Target, a DUF2268 domain-containing protein from Alphaproteobacteria: MGCRSKGGSPRRGRQRLPGAVIPETGTTGEAVRPGLFSLTIDHGTPNFARALRDGDLRRTVAHEAHHGMRMAGPGYGWTLGEALVSEGLAGRFVGHLFDSPPEPWECAVTDAELAANLPDDATLAGAGHDHRAWFFGAGRYPRWLGYTLGYRIVGDWLEADADTGGGAWVDIPAPDVIVAARGRTLPNL

Starting design, an 88-residue minibinder: MIRIIVEVYDKNGKQIAKVDYNYNKGELIKEIIDRKKFIPNAKEILEQIDEVFVEKKKLIEELKKEGKSDEEIDKILKAVKIKIEKDN

In silico complex, binder last:
């Protein structure tokens, strides 16, 4: 089963989340305050009409709204593990709301590529991780590895945790999500 | 400047969220004011915002065809208030 391209990734906004810049589209973000974000979308009636018709706009807004809500609680985070969870939670939230398949970046790498690039505990705890490499690709890291890995990690948590009610979807600490992925997406941890 | 503004309220009139879209720049600003009410209603809220955008885009295009300026169009556009009836 392959992913279908739907266009771009989550876009720039006025909220600047740590590690949230997506440079391939020229999108920029600016943090305003918890729960507030902005996006800039390419101009032009055809692009805007397509975004509305295909549901891209509401899915992008939902993804960024999740980041904004989490900013009011535990935050996007600074470590690789925290970033993986923050992106995975946002992506799974979108899928939950709209019964939508993973976005192209959420299923961008093969199982073999995932297995070759799995982080260990020290790497997950690294606040100085190369976010651009992990999420957008550089050197040995394939494009969108972090989005796909985070999506898988959070999927394991959702399957293991029956109580995702209310605030837990937004506020669950990243380590608790990662624990649920041990022996699954993260088999050697 | 043409803006599409959507304000979202619960059944008691307390604001849940706001969207402010600058049509000319393509810049969307969203504020989540009450996340506890936003989360369980997010699908409905975002779908209603999409409907507003469809309606307002059509209106903006019609008014531009009539020769209205951006300032005239913005005065005709009014903030849309959405009320969410369920209280989760």

The site combines a target strand with a neighbouring helical surface. The binder's third strand runs alongside the target strand, forming backbone hydrogen bonds with target G35, F37, L39 and I41. Two binder helices cover a largely hydrophobic area that includes target F48, L52, M69, L97 and F98, while binder R35 and D50 form salt bridges with target D171 and R58, respectively. All structures and binding outcomes here are computed predictions rather than measurements.

## Design 1: K30R+F53R

With K30R+F53R, the design ranks far lower than the start. Originally, binder K30 in the third strand lies against target F37 and V61, and binder F53 in the second helix meets target F48, L52 and L57. The variant cannot be placed reliably, so its contacts are unknown. Putting a charge among the hydrophobic neighbours of position 53 is a plausible cost, but the two effects cannot be separated. The start remains the running best.

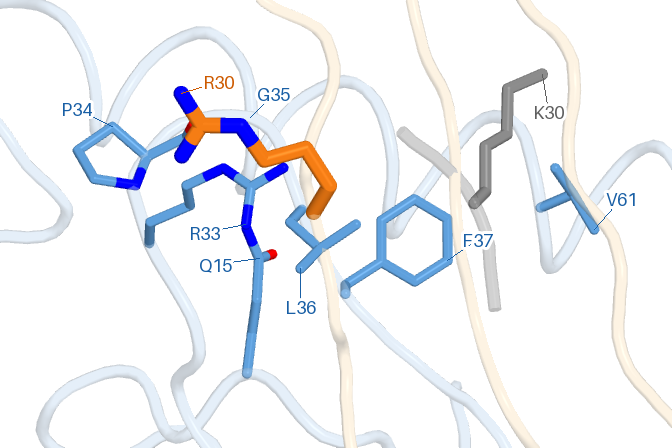
K30R overlaid on the earlier pose near target F37 and V61, with the old side chain gray, the new one orange and target residues blue. Each close-up shows one of several predicted models, with close polar atoms joined by dashes; the description keeps to bonds found in a majority of the models.

## Design 2: K30M

K30M ranks far higher and becomes the running best. Methionine keeps both the backbone hydrogen bond and the side-chain contact with target F37, although it loses V61. The gain therefore seems to come from chemistry rather than added contact. Lysine pays a penalty when its charge is shielded from water, whereas methionine offers a similarly flexible chain with no charge.

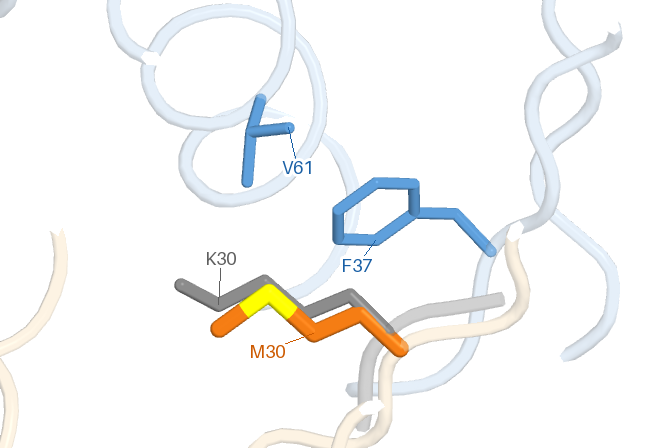
K30M beside target F37 and V61.

## Design 3: G26L+I39L

Adding G26L+I39L moves the design higher, and both replacements are carried forward. In the third strand, binder L26 retains glycine's backbone bond to target I41 and adds contact with D42 and H43. In the first helix, binder I39 touched only target M69 in the running best, while L39 also reaches F93 and V170. Either patch of added packing could account for the gain.

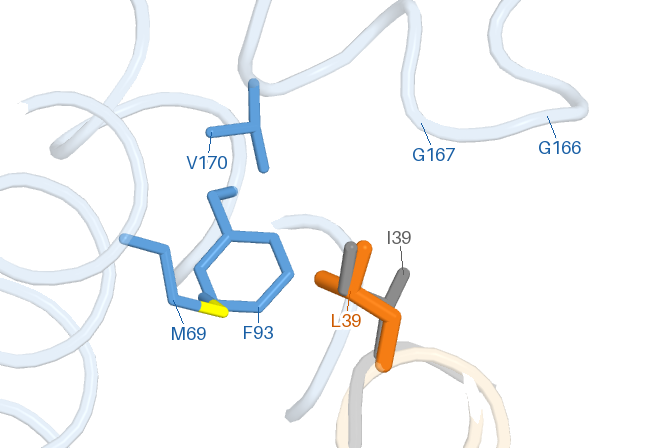
I39L among target M69, F93 and V170.

## Design 4: L46N

The L46N design ranks lower, so leucine stays. From the second helix, binder L46 rests against target V61, A62 and F98. Asparagine keeps the last two and hydrogen-bonds to the A62 backbone, while binder M30 picks up V61. The new bond probably fails to repay the cost of burying a polar amide in a hydrophobic patch.

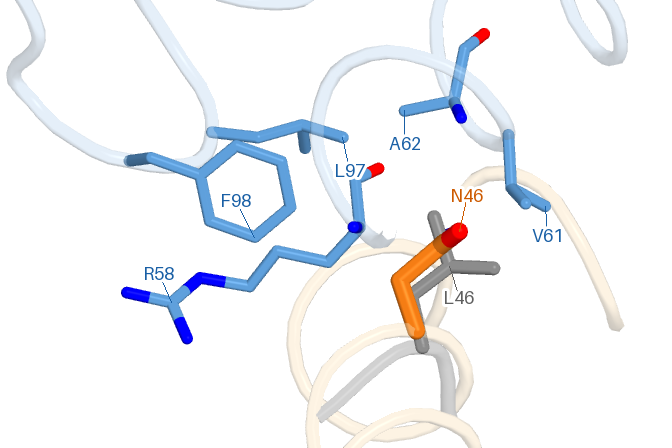
L46N with target V61, A62 and F98.

## Design 5: Y23L

Y23L leaves the ranking about level and is not kept. Leucine at this binder loop position loses tyrosine's side-chain hydrogen bond to target H43 but preserves the backbone bond and the packing. Binder Y21 also gains contact with target F48. The tyrosine hydroxyl appears dispensable.

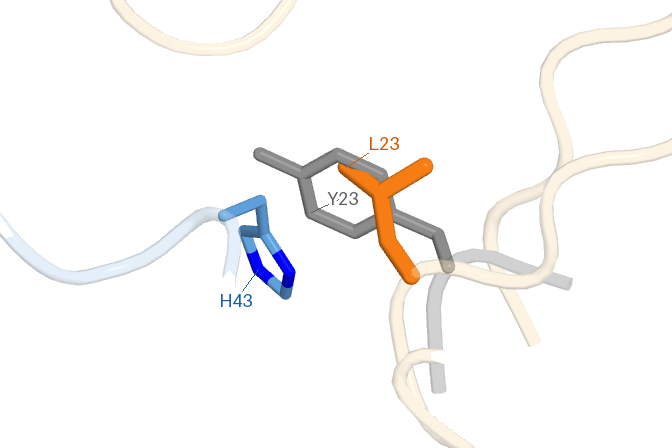
Y23L next to target H43.

## Design 6: L26K

L26K ranks about the same as the running best, which keeps L26. Lysine maintains the backbone bond to target I41 and the contacts with D42 and H43, and adds a salt bridge to D42. Water competes for charged groups, which may be why the extra pairing brings no net benefit.

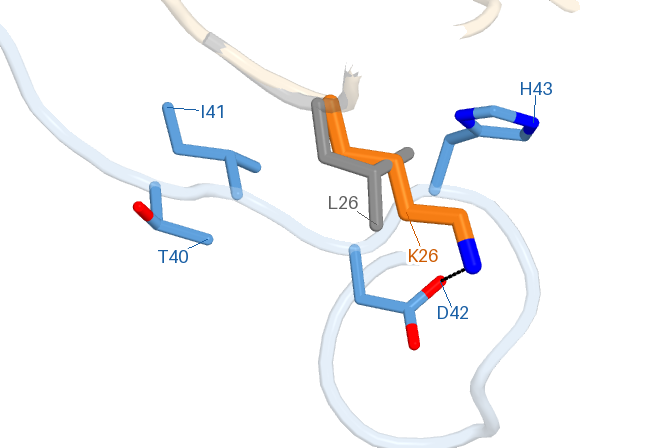
L26K alongside target I41, D42 and H43.

## Design 7: M30K

Restoring lysine with M30K sends the design far lower. The binder adopts a different pose, in which residue 30 gives up target F37 and finds no consistent partner. This supports the inference that lysine's charge is poorly accommodated here. M30 is retained.

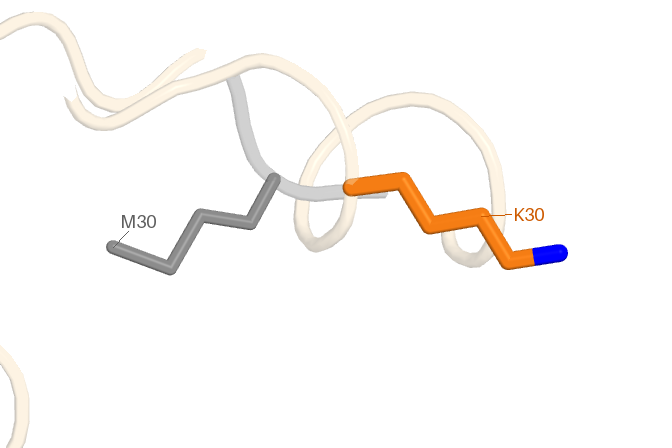
M30K, with the earlier binder overlaid on the new pose and no target residue near enough to draw.

## Design 8: E31R+E47Q

The pair E31R+E47Q makes little difference to the ranking and is set aside. In the third strand, binder R31 still touches target L36 but loses glutamate's salt bridge to R33. Binder residue 47, in the second helix, only grazes target R58 and F98 in either form. Neither negative charge seems essential.

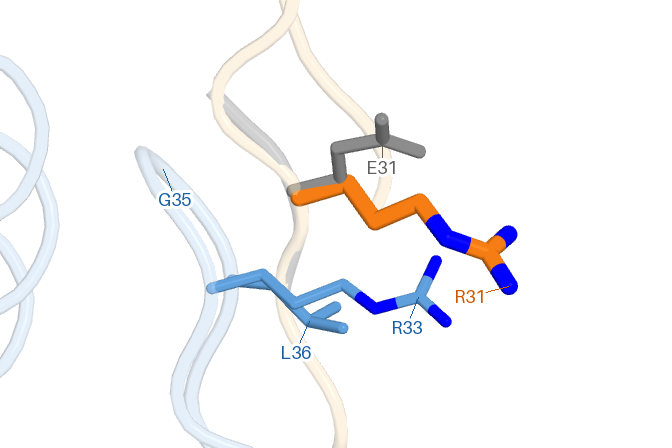
E31R near target R33, G35 and L36.

## Design 9: E31S

With E31S, the rank is again essentially unchanged, and the running best stands. Serine loses the salt bridge to target R33 and merely brushes G35 and L36. Since glutamate, arginine and serine all fare alike, this side chain probably contributes little.

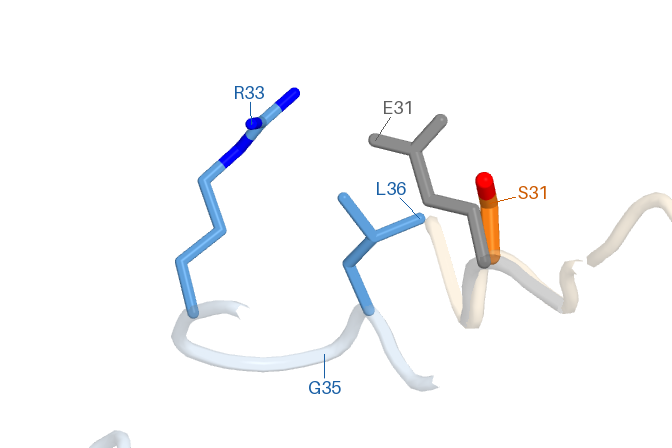
E31S near target R33, G35 and L36.

## Design 10: L39M+K43R

L39M+K43R ranks about level, and neither replacement is adopted. Binder M39 covers target M69, F93 and V170, just as leucine does. In the second helix, binder R43 keeps lysine's contacts with target L97 and F98, adding a hydrogen bond to the L97 backbone and a salt bridge to D99. As at position 26, extra polar contacts come without an evident gain.

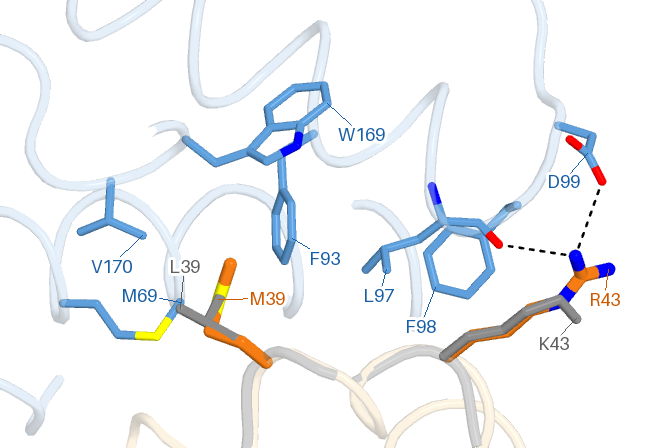
L39M+K43R with target M69, F93, L97, F98, D99 and V170.

## Design 11: Y21I+M30S

The Y21I+M30S design ranks lower and is dropped. Binder Y21, in the second strand, hydrogen-bonds to the backbone of target I41 and lies against I41 and H43, whereas isoleucine only skims L57. Binder S30 keeps the backbone bond to target F37 but loses the packing. Nearby contacts loosen too, including binder Y23 with target H43 and binder L28 with target I41. Either smaller side chain could be responsible.

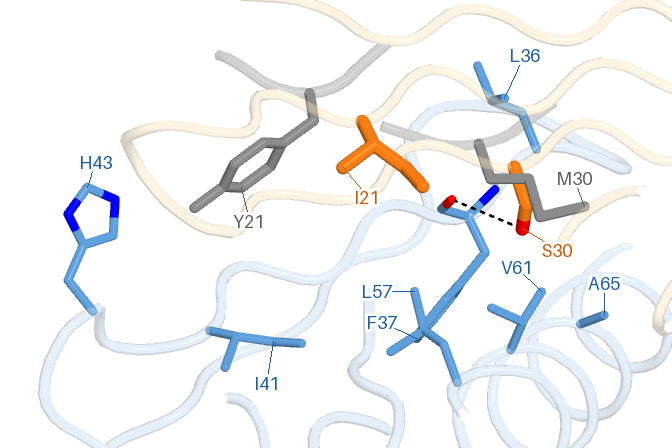
Y21I+M30S with target F37, I41, H43 and L57.

## Design 12: K57F

K57F ranks higher and joins the running best. Binder K57, in the second helix, contacts target H43 and F48; phenylalanine holds both and also reaches L52. An aromatic ring probably suits this largely nonpolar surface better than a charged chain does. The gain comes even though binder K43 loses target F98 and binder L46 loses target V61.

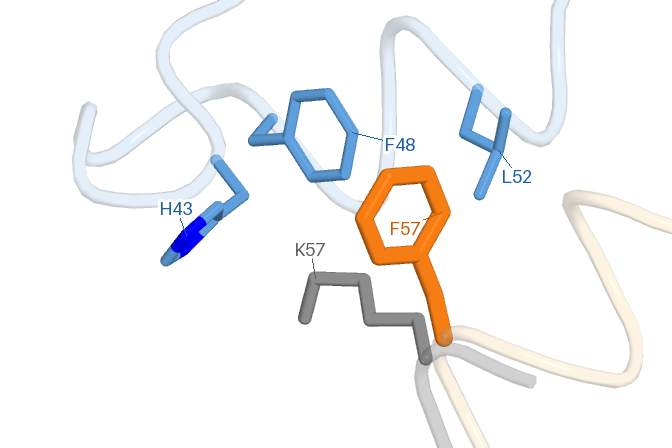
K57F against target H43, F48 and L52.

## Design 13: Y21K+Y23K

Introducing Y21K+Y23K places the design far lower, so both tyrosines stay. Binder K21 still touches target I41 but loses the hydrogen bond to it and the contact with H43. Binder K23 makes no lasting contact, and binder L26 also leaves H43. New contacts from binder E27 and I29 to target S38 and L36 do not compensate. The likely cause is the loss of packing around target H43, although neither replacement is tested alone.

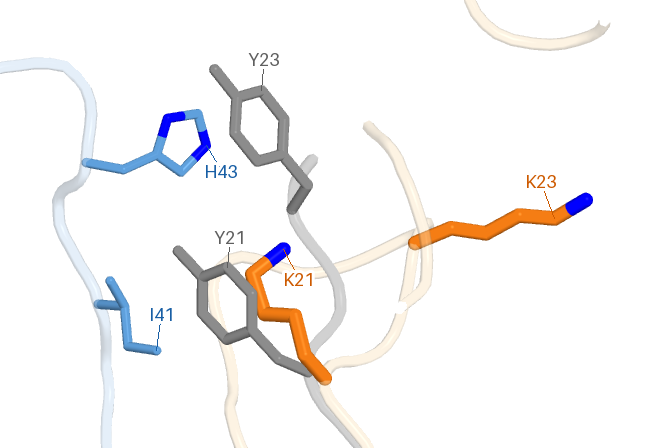
Y21K+Y23K beside target I41 and H43.

## Design 14: L39D

L39D ranks about the same and is not carried forward. Aspartate keeps target M69 but loses F93 and V170, while binder F38 gains target A65. The contacts do not explain why a charge is tolerated here. The result cautions against crediting position 39 for the gain in design 3.

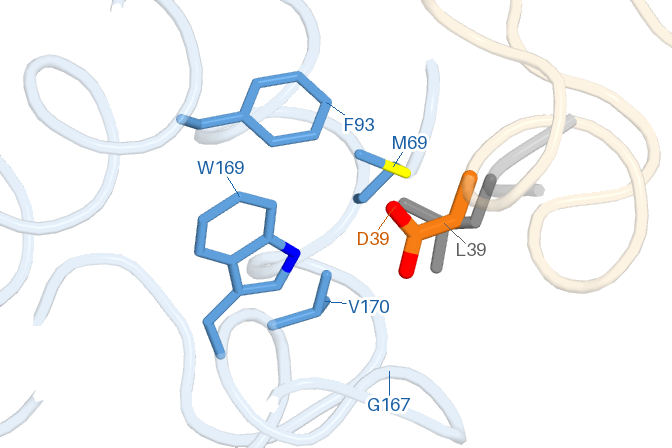
L39D with target M69, F93 and V170.

## Design 15: M30R

M30R ranks lower, leaving methionine in place. Arginine preserves both interactions with target F37 and extends to V61 and E64. Elsewhere, binder K43 and L46 regain target F98 and V61, respectively, and binder E47 loses F98. As with lysine, the cost of partly burying a charge probably outweighs the wider contact.

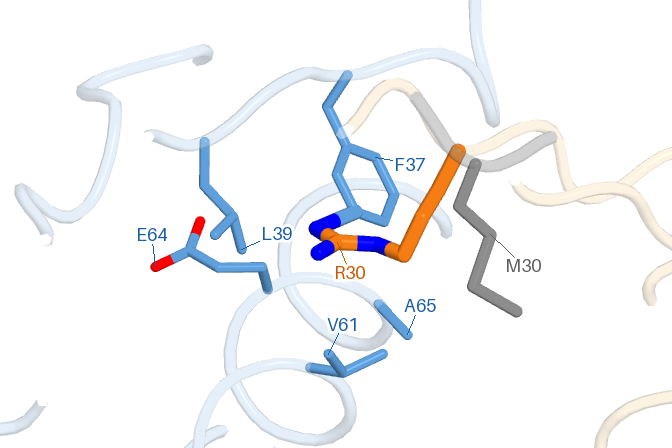
M30R among target F37, V61 and E64.

## What the target wants

The best of the series is design 12, which carries G26L+K30M+I39L+K57F and ranks far higher than the start, with a confidently predicted interface.

Its sequence: MIRIIVEVYDKNGKQIAKVDYNYNKLELIMEIIDRKKFLPNAKEILEQIDEVFVEKFKLIEELKKEGKSDEEIDKILKAVKIKIEKDN

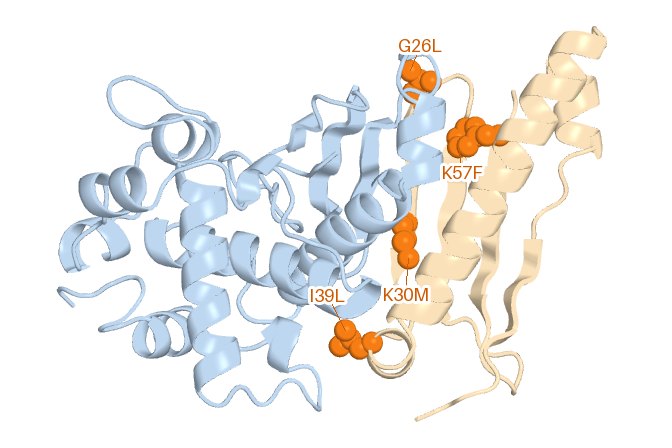
The final complex, with the target pale blue, the binder pale orange and side chains that differ from the start as orange spheres.

The predictions favor a binder that pairs with the target strand through the backbone of residues 26, 28, 30 and 32 and covers the adjacent surface with nonpolar side chains. The clearest preference is methionine at binder position 30, against target F37. In the binder's second helix, they favor leucine at 46, against target A62 and F98, and phenylalanine at 57, against target F48 and L52. Around target I41 and H43, they favor binder Y21, tyrosine or leucine at 23, and leucine or lysine at 26. Support for binder Y21, F53 and the move away from G26 comes only from paired replacements.

Binder positions 31 and 39 tolerate varied side chains, and added salt bridges bring no predicted benefit. The changes to avoid are a positive charge at 30, a small polar residue such as asparagine at 46, and lysines at both 21 and 23.